Interviewer: The target is the Leptospira protein "polyketide cyclase/dehydrase and lipid transport", with this sequence: MNPQTIVTSIEIQASPEKIWSIFTDFPKFPSWNPFLKRILGKPAKGGTIIVFDYYFTGVYLPTKALIYELTDSKSISWKGAFPLFFKYMFAGDHRFTFEKITPGRTKFSHTAILTGIMPSLFNSHIQTAVRNSHIKMNQKLKELSEDNF

The starting minibinder is: SGLSEDEKEDLVEALIDVMKDHKDEVKKRLLKFTQKEIKKVMDKVEEMAANPDDDETEEENEEKIYKYALKQYDKIEVLFQKFVAKLVKELQ

A model of the two together, with the target as the first chain:
């Protein structure tokens, strides 16, 4: 089965540190994040989280993931699987980077590498609806990061 | 888990094989099972988030939800293995 890859980015008029504080405040995700409905667990390298990712209308798939990269205000990455046959059915590697362009301007990037039978079987939906949910997350993160209230 | 790694690999190979002639049916049944079982867990998680126990901090409630989700992850694992095995047997 061939991997399905989604890459998105957005420029945000805020410091990497401010964007990072919003993106690592996992308990707040249900209030704003259209792709990552809920993350249970703490943002710590080597830690295990449960991530409810959007993949279908009305369905957020729980993935049990390991945070394998965390560099304060620069990057966070996790990889994990939907419960069954993780690498065979549905696995995801999510990489987020916070690249400082200037002190008040950051490029936020998200790379998702999705593997297994289900991403392959639903490729068209992955490259449309799921990609769109990533874009919407980026837009919401920009709005929150640029909001002074 | 219910199956060894070799048994999981064999089951996945069998699923791929039946998809050669039954792709749309396999796709529909995988989606339906996933939506049904995952919705149960998500609905409970949302209920727990909205209704913390009176004497719990936000952190204590989050930890309780996290432990629940970990336990459900393991249960869904076994259920999905059985579902895929049944699906393969029916479509062979």
């Amino acid at each position: 089965m061939n991997p399905q890859t989604i890459v998105t980015s957005i420029e945000i008029q805020a410091s990497p540190e401010k964007i990072w504080s919003i993106f690592t405040d996992f308990p707040k995700f249900p209030s704003w994040n259209p792709f990552l409905k809920r993350i249970l667990g703490k943002p710590a390298k080597g830690g295990t989280i449960i991530v409810f990712d959007y993949y279908f209308t009305g369905v957020y798939l729980p993935t049990k993931a390991l945070i394998y990269e965390l560099t304060d205000s620069k990057s966070i990455s996790w990889k994990g699987a939907f419960p069954l046959f993780f690498k065979y059915m549905f696995a995801g590697d999510h990489r987020f980077t916070f690249e400082k362009i200037t002190p008040g301007r950051t490029k936020f990037s998200h790379t998702a590498i999705l593997t297994g039978i289900m991403p392959s079987l639903f490729n068209s939906h992955i490259q449309t609806a799921v990609r769109n949910s990533h874009i919407k997350m980026n837009q919401k993160l920009k709005e929150l990061s640029e909001d002074n209230f | 888990s219910g199956l060894s790694e070799d048994e999981k690999e064999d089951l996945v190979e069998a699923l791929i094989d039946v998809m050669k002639d039954h792709k749309d049916e396999v796709k529909k049944r995988l989606l339906k099972f996933t939506q049904k079982e995952i919705k149960k867990v998500m609905d409970k998680v949302e209920e727990m988030a909205a209704n913390p126990d009176d004497d719990e901090t936000e952190e204590e409630n989050e930890e309780k939800i996290y432990k629940y989700a970990l336990k459900q992850y393991d249960k869904i694992e076994v259920l999905f293995q059985k579902f895929v095995a049944k699906l393969v047997k029916e479509l062979q």

Designer: None of these binders has been made or assayed; all structures and binding effects are predictions.

Interviewer: The first binder mutant has E to A at position 62 and Q to F at position 81. E62 only grazes the target, while Q81 rests on target L84 and F85. Does the pair gain affinity?

Designer: No, predicted affinity falls, so the start remains the running best. Neither new residue keeps a steady contact, and binder K8, L11 and V12 lose target F85. That lost packing may be the cost, though neither replacement can be singled out.

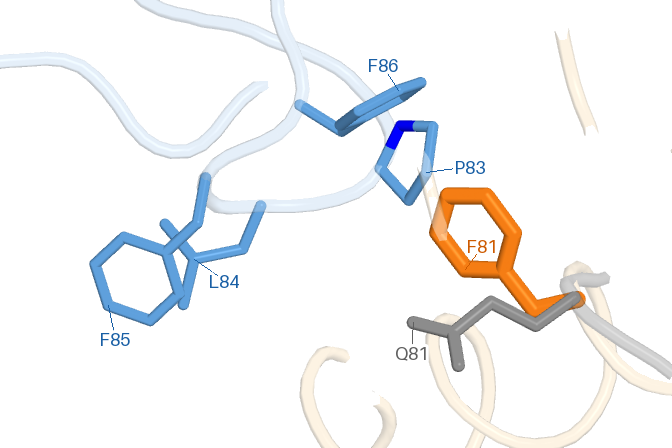
Q to F at position 81, with the old side chain gray, the new one orange, and target P83, L84, F85 and F86 blue. Throughout, dashed lines are the polar contacts of just the one model drawn; the text follows the consensus of the predictions, so the two can differ.

Interviewer: Binder K8, in the first helix, touches target F85. Could K to I at position 8 give a tighter hold?

Designer: Yes, the modelled hold is tighter, and this becomes the running best. I8 reaches target L84 and Y88 as well as F85. A branched hydrocarbon probably suits this greasy patch better than a charged lysine.

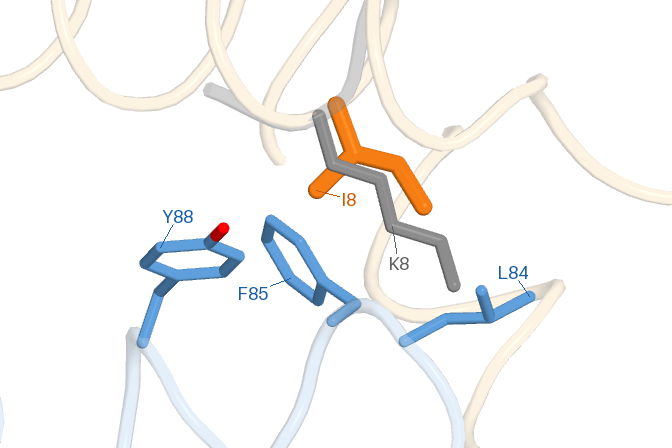
K to I at position 8, beside target L84, F85 and Y88.

Interviewer: In the second helix, Y73 lies against target P62, T63, K64, P83 and F86. Would Y to D at position 73 make it bind any differently?

Designer: No, predicted binding is essentially the same, and Y73 stays. D73 trades that packing for a hydrogen bond to the backbone of target K64, which may compensate.

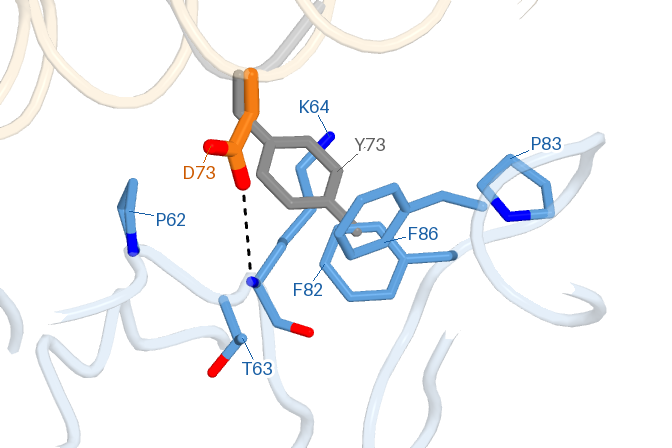
Y to D at position 73, among target P62, K64, P83 and F86.

Interviewer: Binder L31 touches target F56 and F122. Is L to V at position 31 a gain-of-affinity replacement?

Designer: No, computed affinity is about unchanged, so it is set aside. V31 keeps only target F122, but binder K27 and F80 gain contacts, perhaps balancing the loss.

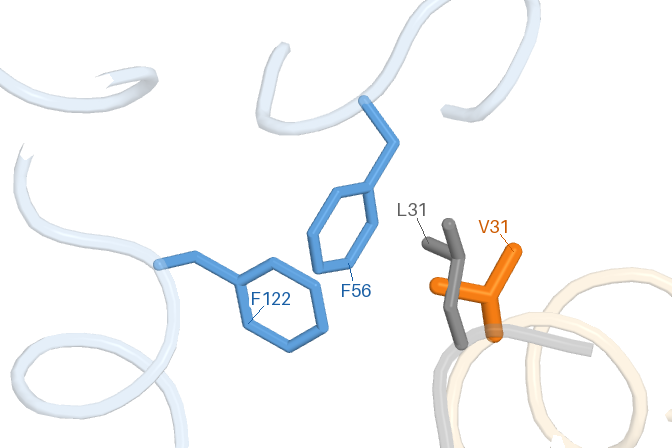
L to V at position 31, near target F56 and F122.

Interviewer: Could L to R at position 70 with Y to L at position 73 tighten the hold? L70 meets target I50 and K64, next to the patch under Y73.

Designer: No, the expected hold stays similar, and neither is kept. R70 retains target I50 but brings a like charge near K64, while L73 touches target I50 and P62. This area seems tolerant.

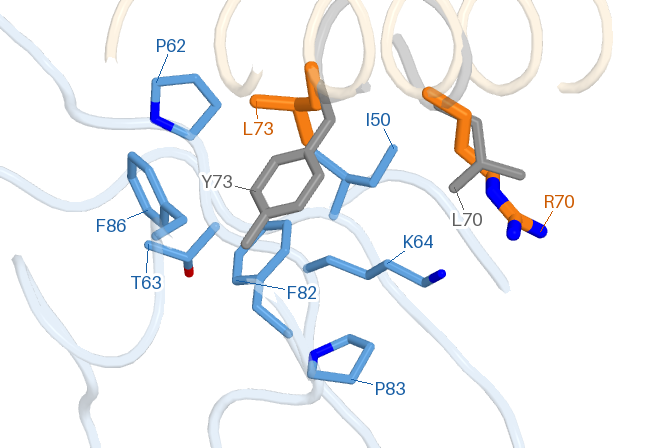
L to R at position 70 and Y to L at position 73, with target I50, P62 and K64.

Interviewer: Binder E77 and F80 both contact target F85 and F86; E77 also hydrogen-bonds to the F85 backbone, and F80 reaches target M89. Would E to D at position 77 with F to G at position 80 alter binding?

Designer: No, hardly at all in the prediction, so the running best stands. G80 loses nearly all contact, but D77 bonds to the backbones of both target F85 and F86, possibly offsetting the missing ring.

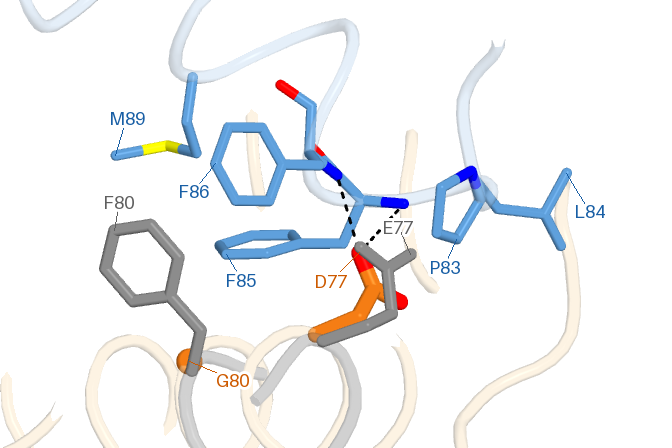
E to D at position 77 and F to G at position 80, with target P83, F85, F86 and M89.

Interviewer: Binder L30 sits on target M89 and M118, and D74 just brushes target K64. Do L to F at position 30 and D to R at position 74 raise affinity?

Designer: No, predicted affinity holds level, and neither carries forward. F30 adds target L121 and F122, while R74 puts positive charge near target K64. The effects may cancel, or both may be small.

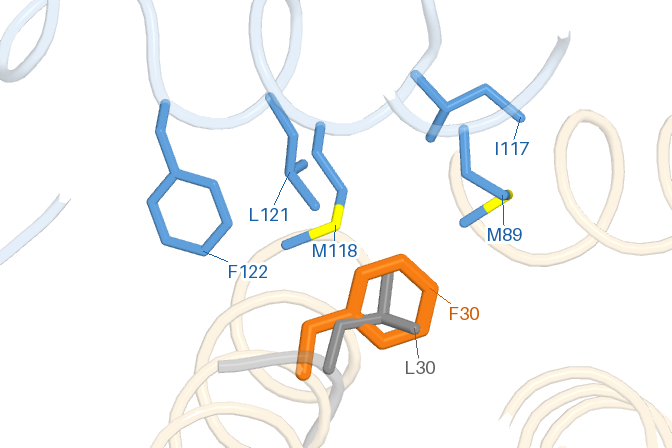
L to F at position 30, among target M89, M118, L121 and F122.

Interviewer: Could I to A at position 8 with L to P at position 15 strengthen the grip? I8 covers target L84, F85 and Y88, and L15 meets target M89 and I117.

Designer: No, the modelled grip is looser, and both are dropped. A8 keeps only target L84, and P15 has no lasting contact. Lost hydrophobic packing and proline's tendency to disrupt helices could both contribute.

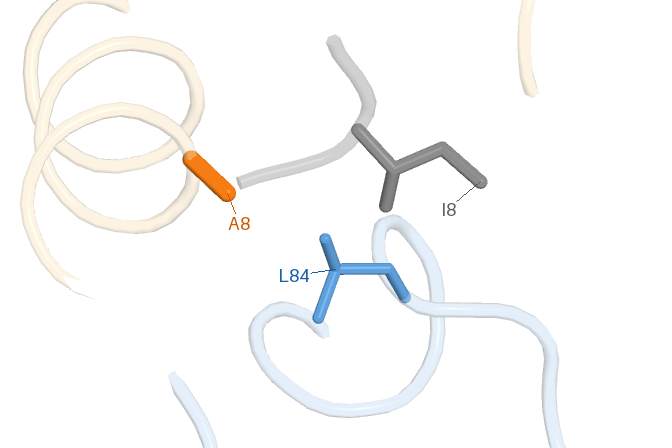
I to A at position 8, near target L84, with the old binder laid onto the new pose.

Interviewer: Binder Y66 lies across target L40, G41, T48, I49 and I50, hydrogen-bonding to the T48 backbone, and V84 touches target F85. Would Y to P at position 66 with V to F at position 84 change binding?

Designer: Yes, this mutant is predicted to bind far more weakly and is discarded. F84 adds target M89, but P66 scarcely reaches even target L40. Stripping that patch and straining the helix is a plausible cause, though F84 may share the blame.

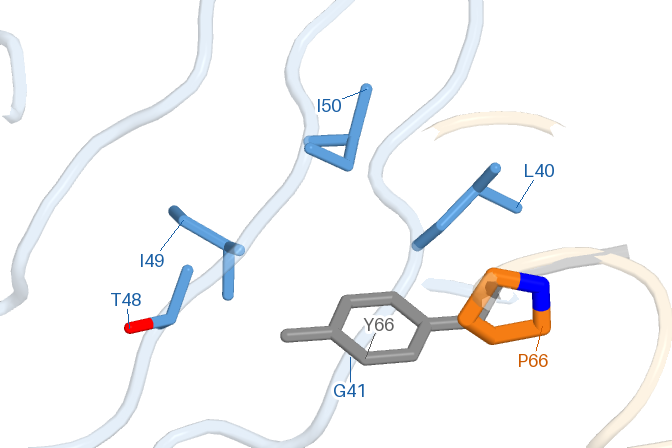
Y to P at position 66, with target L40, G41, T48, I49 and I50.

Interviewer: Binder V12 contacts target F85 and Y88. Is V to I at position 12 a gain-of-affinity replacement?

Designer: No, computed affinity is much the same, so V12 stays. I12 also reaches target M89 and I117, and the contacts don't explain why that brings no benefit.

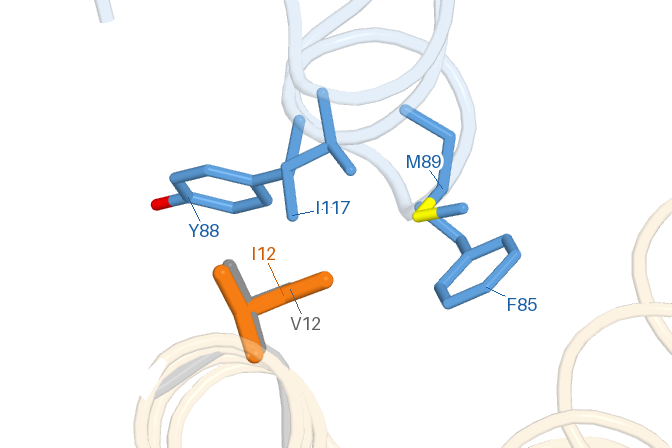
V to I at position 12, among target F85, Y88, M89 and I117.

Interviewer: Back to L30, on target M89 and M118, and D74, at the fringe of target K64. Could L to D at position 30 with D to E at position 74 tighten the hold?

Designer: No, the expected hold is far looser, and neither is kept. E74 remains marginal, D30 only grazes target M118, and binder K27 and V31's precursor L31 lose target F122. A charge in this hydrophobic patch is the likelier cause, although it is not isolated.

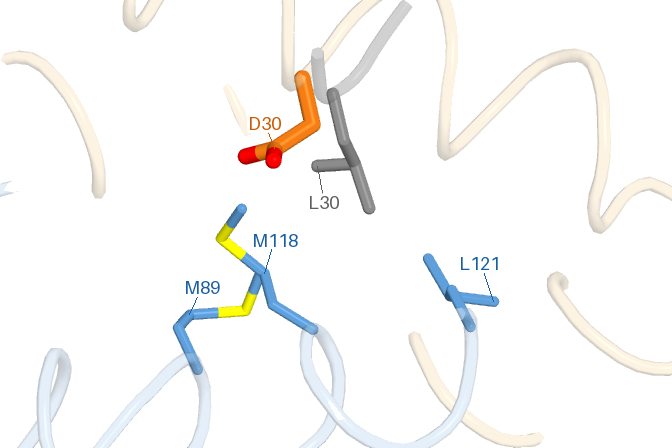
L to D at position 30, near target M89, M118 and L121.

Interviewer: Would L to V at position 31 with I to S at position 38 bind any differently? L31 touches target F56 and F122, and I38 rests on target V59, L61 and P62.

Designer: Yes, more strongly in the prediction, making this the running best. V31 keeps both partners, while S38 touches target V59 and hydrogen-bonds to the backbone of target Y60. Since V31 alone changes little, the gain seems to need the serine, perhaps through that bond.

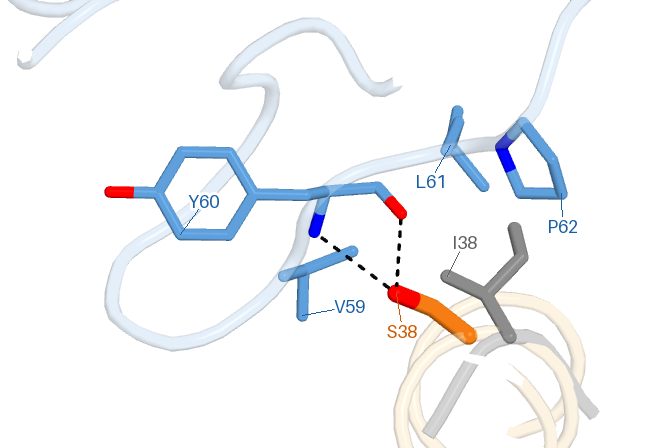
I to S at position 38, beside target V59, Y60, L61 and P62.

Interviewer: Binder T34 meets target L61 and M118, and M42 meets target K37, F52 and Y60. Do T to I at position 34 and M to F at position 42 gain affinity?

Designer: Yes, predicted affinity improves, and both join the running best. I34 adds target F56, and F42 keeps the methionine's partners. Fuller hydrophobic packing from either could be responsible, even though binder S38 loses its hydrogen bond.

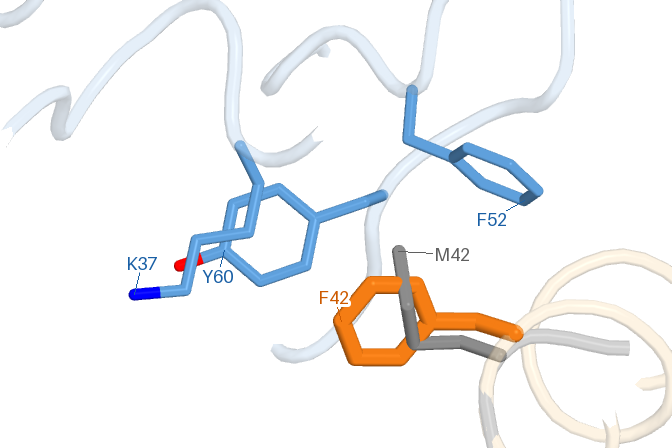
M to F at position 42, with target K37, F52 and Y60.

Interviewer: Binder E59 forms a salt bridge with target K42. Could E to D at position 59 give a firmer hold?

Designer: No, the modelled hold is similar, and E59 stays. The shorter D59 has no steady contact, suggesting the bridge contributes little.

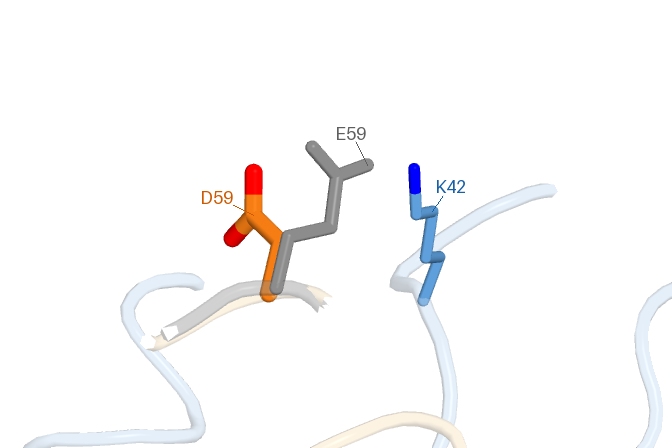
E to D at position 59, near target K42.

Interviewer: Binder K27 lies along target L121 and F122. Would K to D at position 27 make a difference?

Designer: Yes, computed binding is weaker, so K27 stays. D27 keeps only target F122, and binder I34 loses target F56. Lysine's long hydrocarbon stem probably covers this nonpolar surface in a way that a short carboxylate side chain cannot.

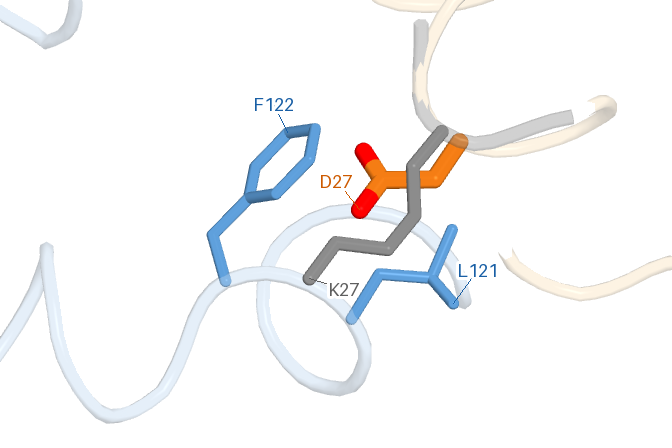
K to D at position 27, beside target L121 and F122.

Interviewer: Binder A49 hardly reaches target R38, and Q81 touches target F85. Do A to D at position 49 and Q to F at position 81 improve affinity?

Designer: No, predicted affinity is about unchanged, and neither is adopted. D49 forms a salt bridge with target R38, and F81 stays on target F85. The bridge may only just repay the cost of shedding water.

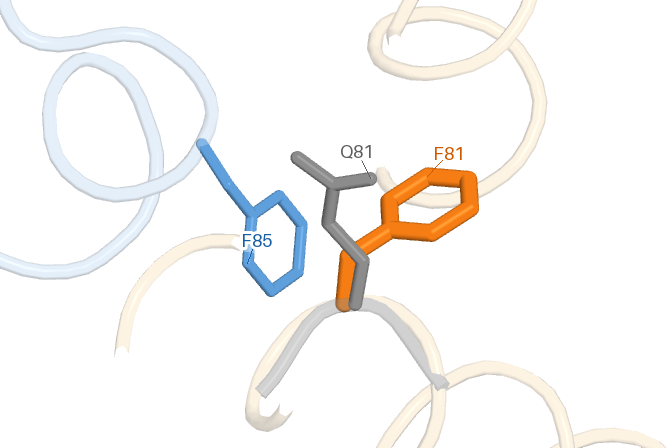
Q to F at position 81, next to target F85.

Interviewer: Binder Y66 now contacts target L40, G41 and T48, still with its backbone hydrogen bond. Could Y to L at position 66 tighten the hold?

Designer: No, the expected hold stays similar, so Y66 remains. L66 settles against target L40 and I50. Hydrophobic bulk apparently suffices here without the hydrogen bond.

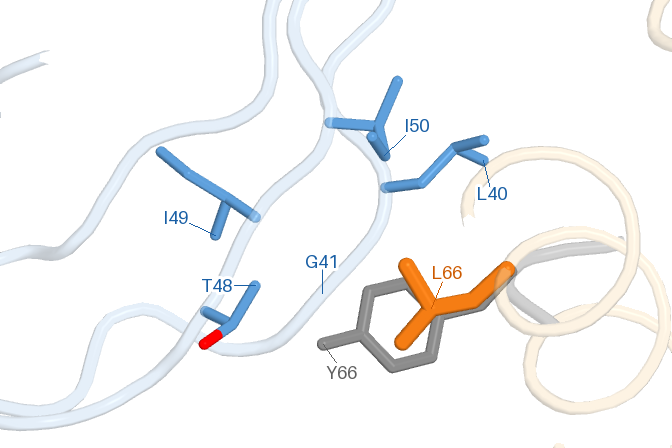
Y to L at position 66, with target L40, G41, T48, I49 and I50.

Interviewer: Binder M19 touches target I117 and L121. Would M to I at position 19 bind any differently from the running best?

Designer: No, essentially no differently in the prediction, and M19 stays. I19 keeps only target L121, so reaching target I117 from here seems dispensable.

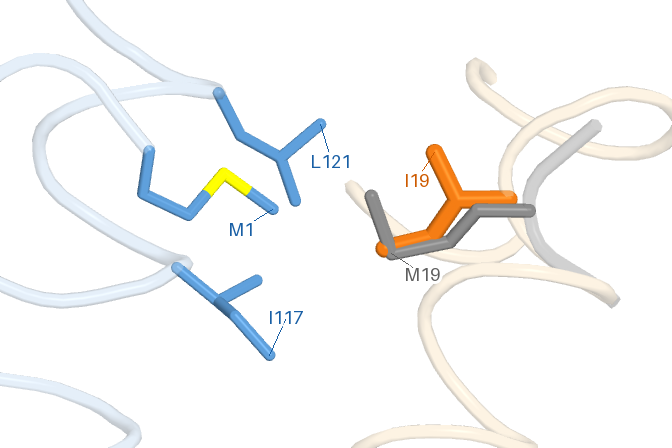
M to I at position 19, near target M1, I117 and L121.

Interviewer: Which design comes out best overall?

Designer: The one with K to I at position 8, L to V at position 31, T to I at position 34, I to S at position 38 and M to F at position 42. It is predicted to bind far better than the start, with a confidently modelled interface. Its sequence is: SGLSEDEIEDLVEALIDVMKDHKDEVKKRLVKFIQKESKKVFDKVEEMAANPDDDETEEENEEKIYKYALKQYDKIEVLFQKFVAKLVKELQ

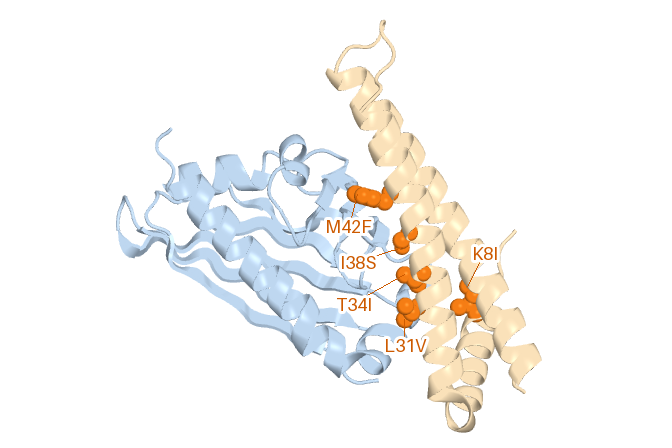
The whole final complex, with the target pale blue, the binder pale orange, and side chains that differ from the start as orange spheres.

Interviewer: What does this target want from a binder?

Designer: The predictions favor broad hydrophobic coverage from two helices. On the binder's first helix, that means isoleucine at 8 against target L84, F85 and Y88, a long side chain at 27 over target L121 and F122, and nonpolar residues at 15 and 30 against target M89. Further along, they favor I34 and F42 as a pair, facing target F56 and F52 respectively, and a small serine at 38, alongside V31.

On the second helix, tyrosine or leucine at 66 suits target L40, and an acidic residue at 77 meets the target backbone around F85. Position 73 is permissive, and the salt bridges from 49 and 59 show no clear benefit. The predictions argue against aspartate at 27 and, from paired replacements only, against aspartate at 30 and proline at 15 or 66.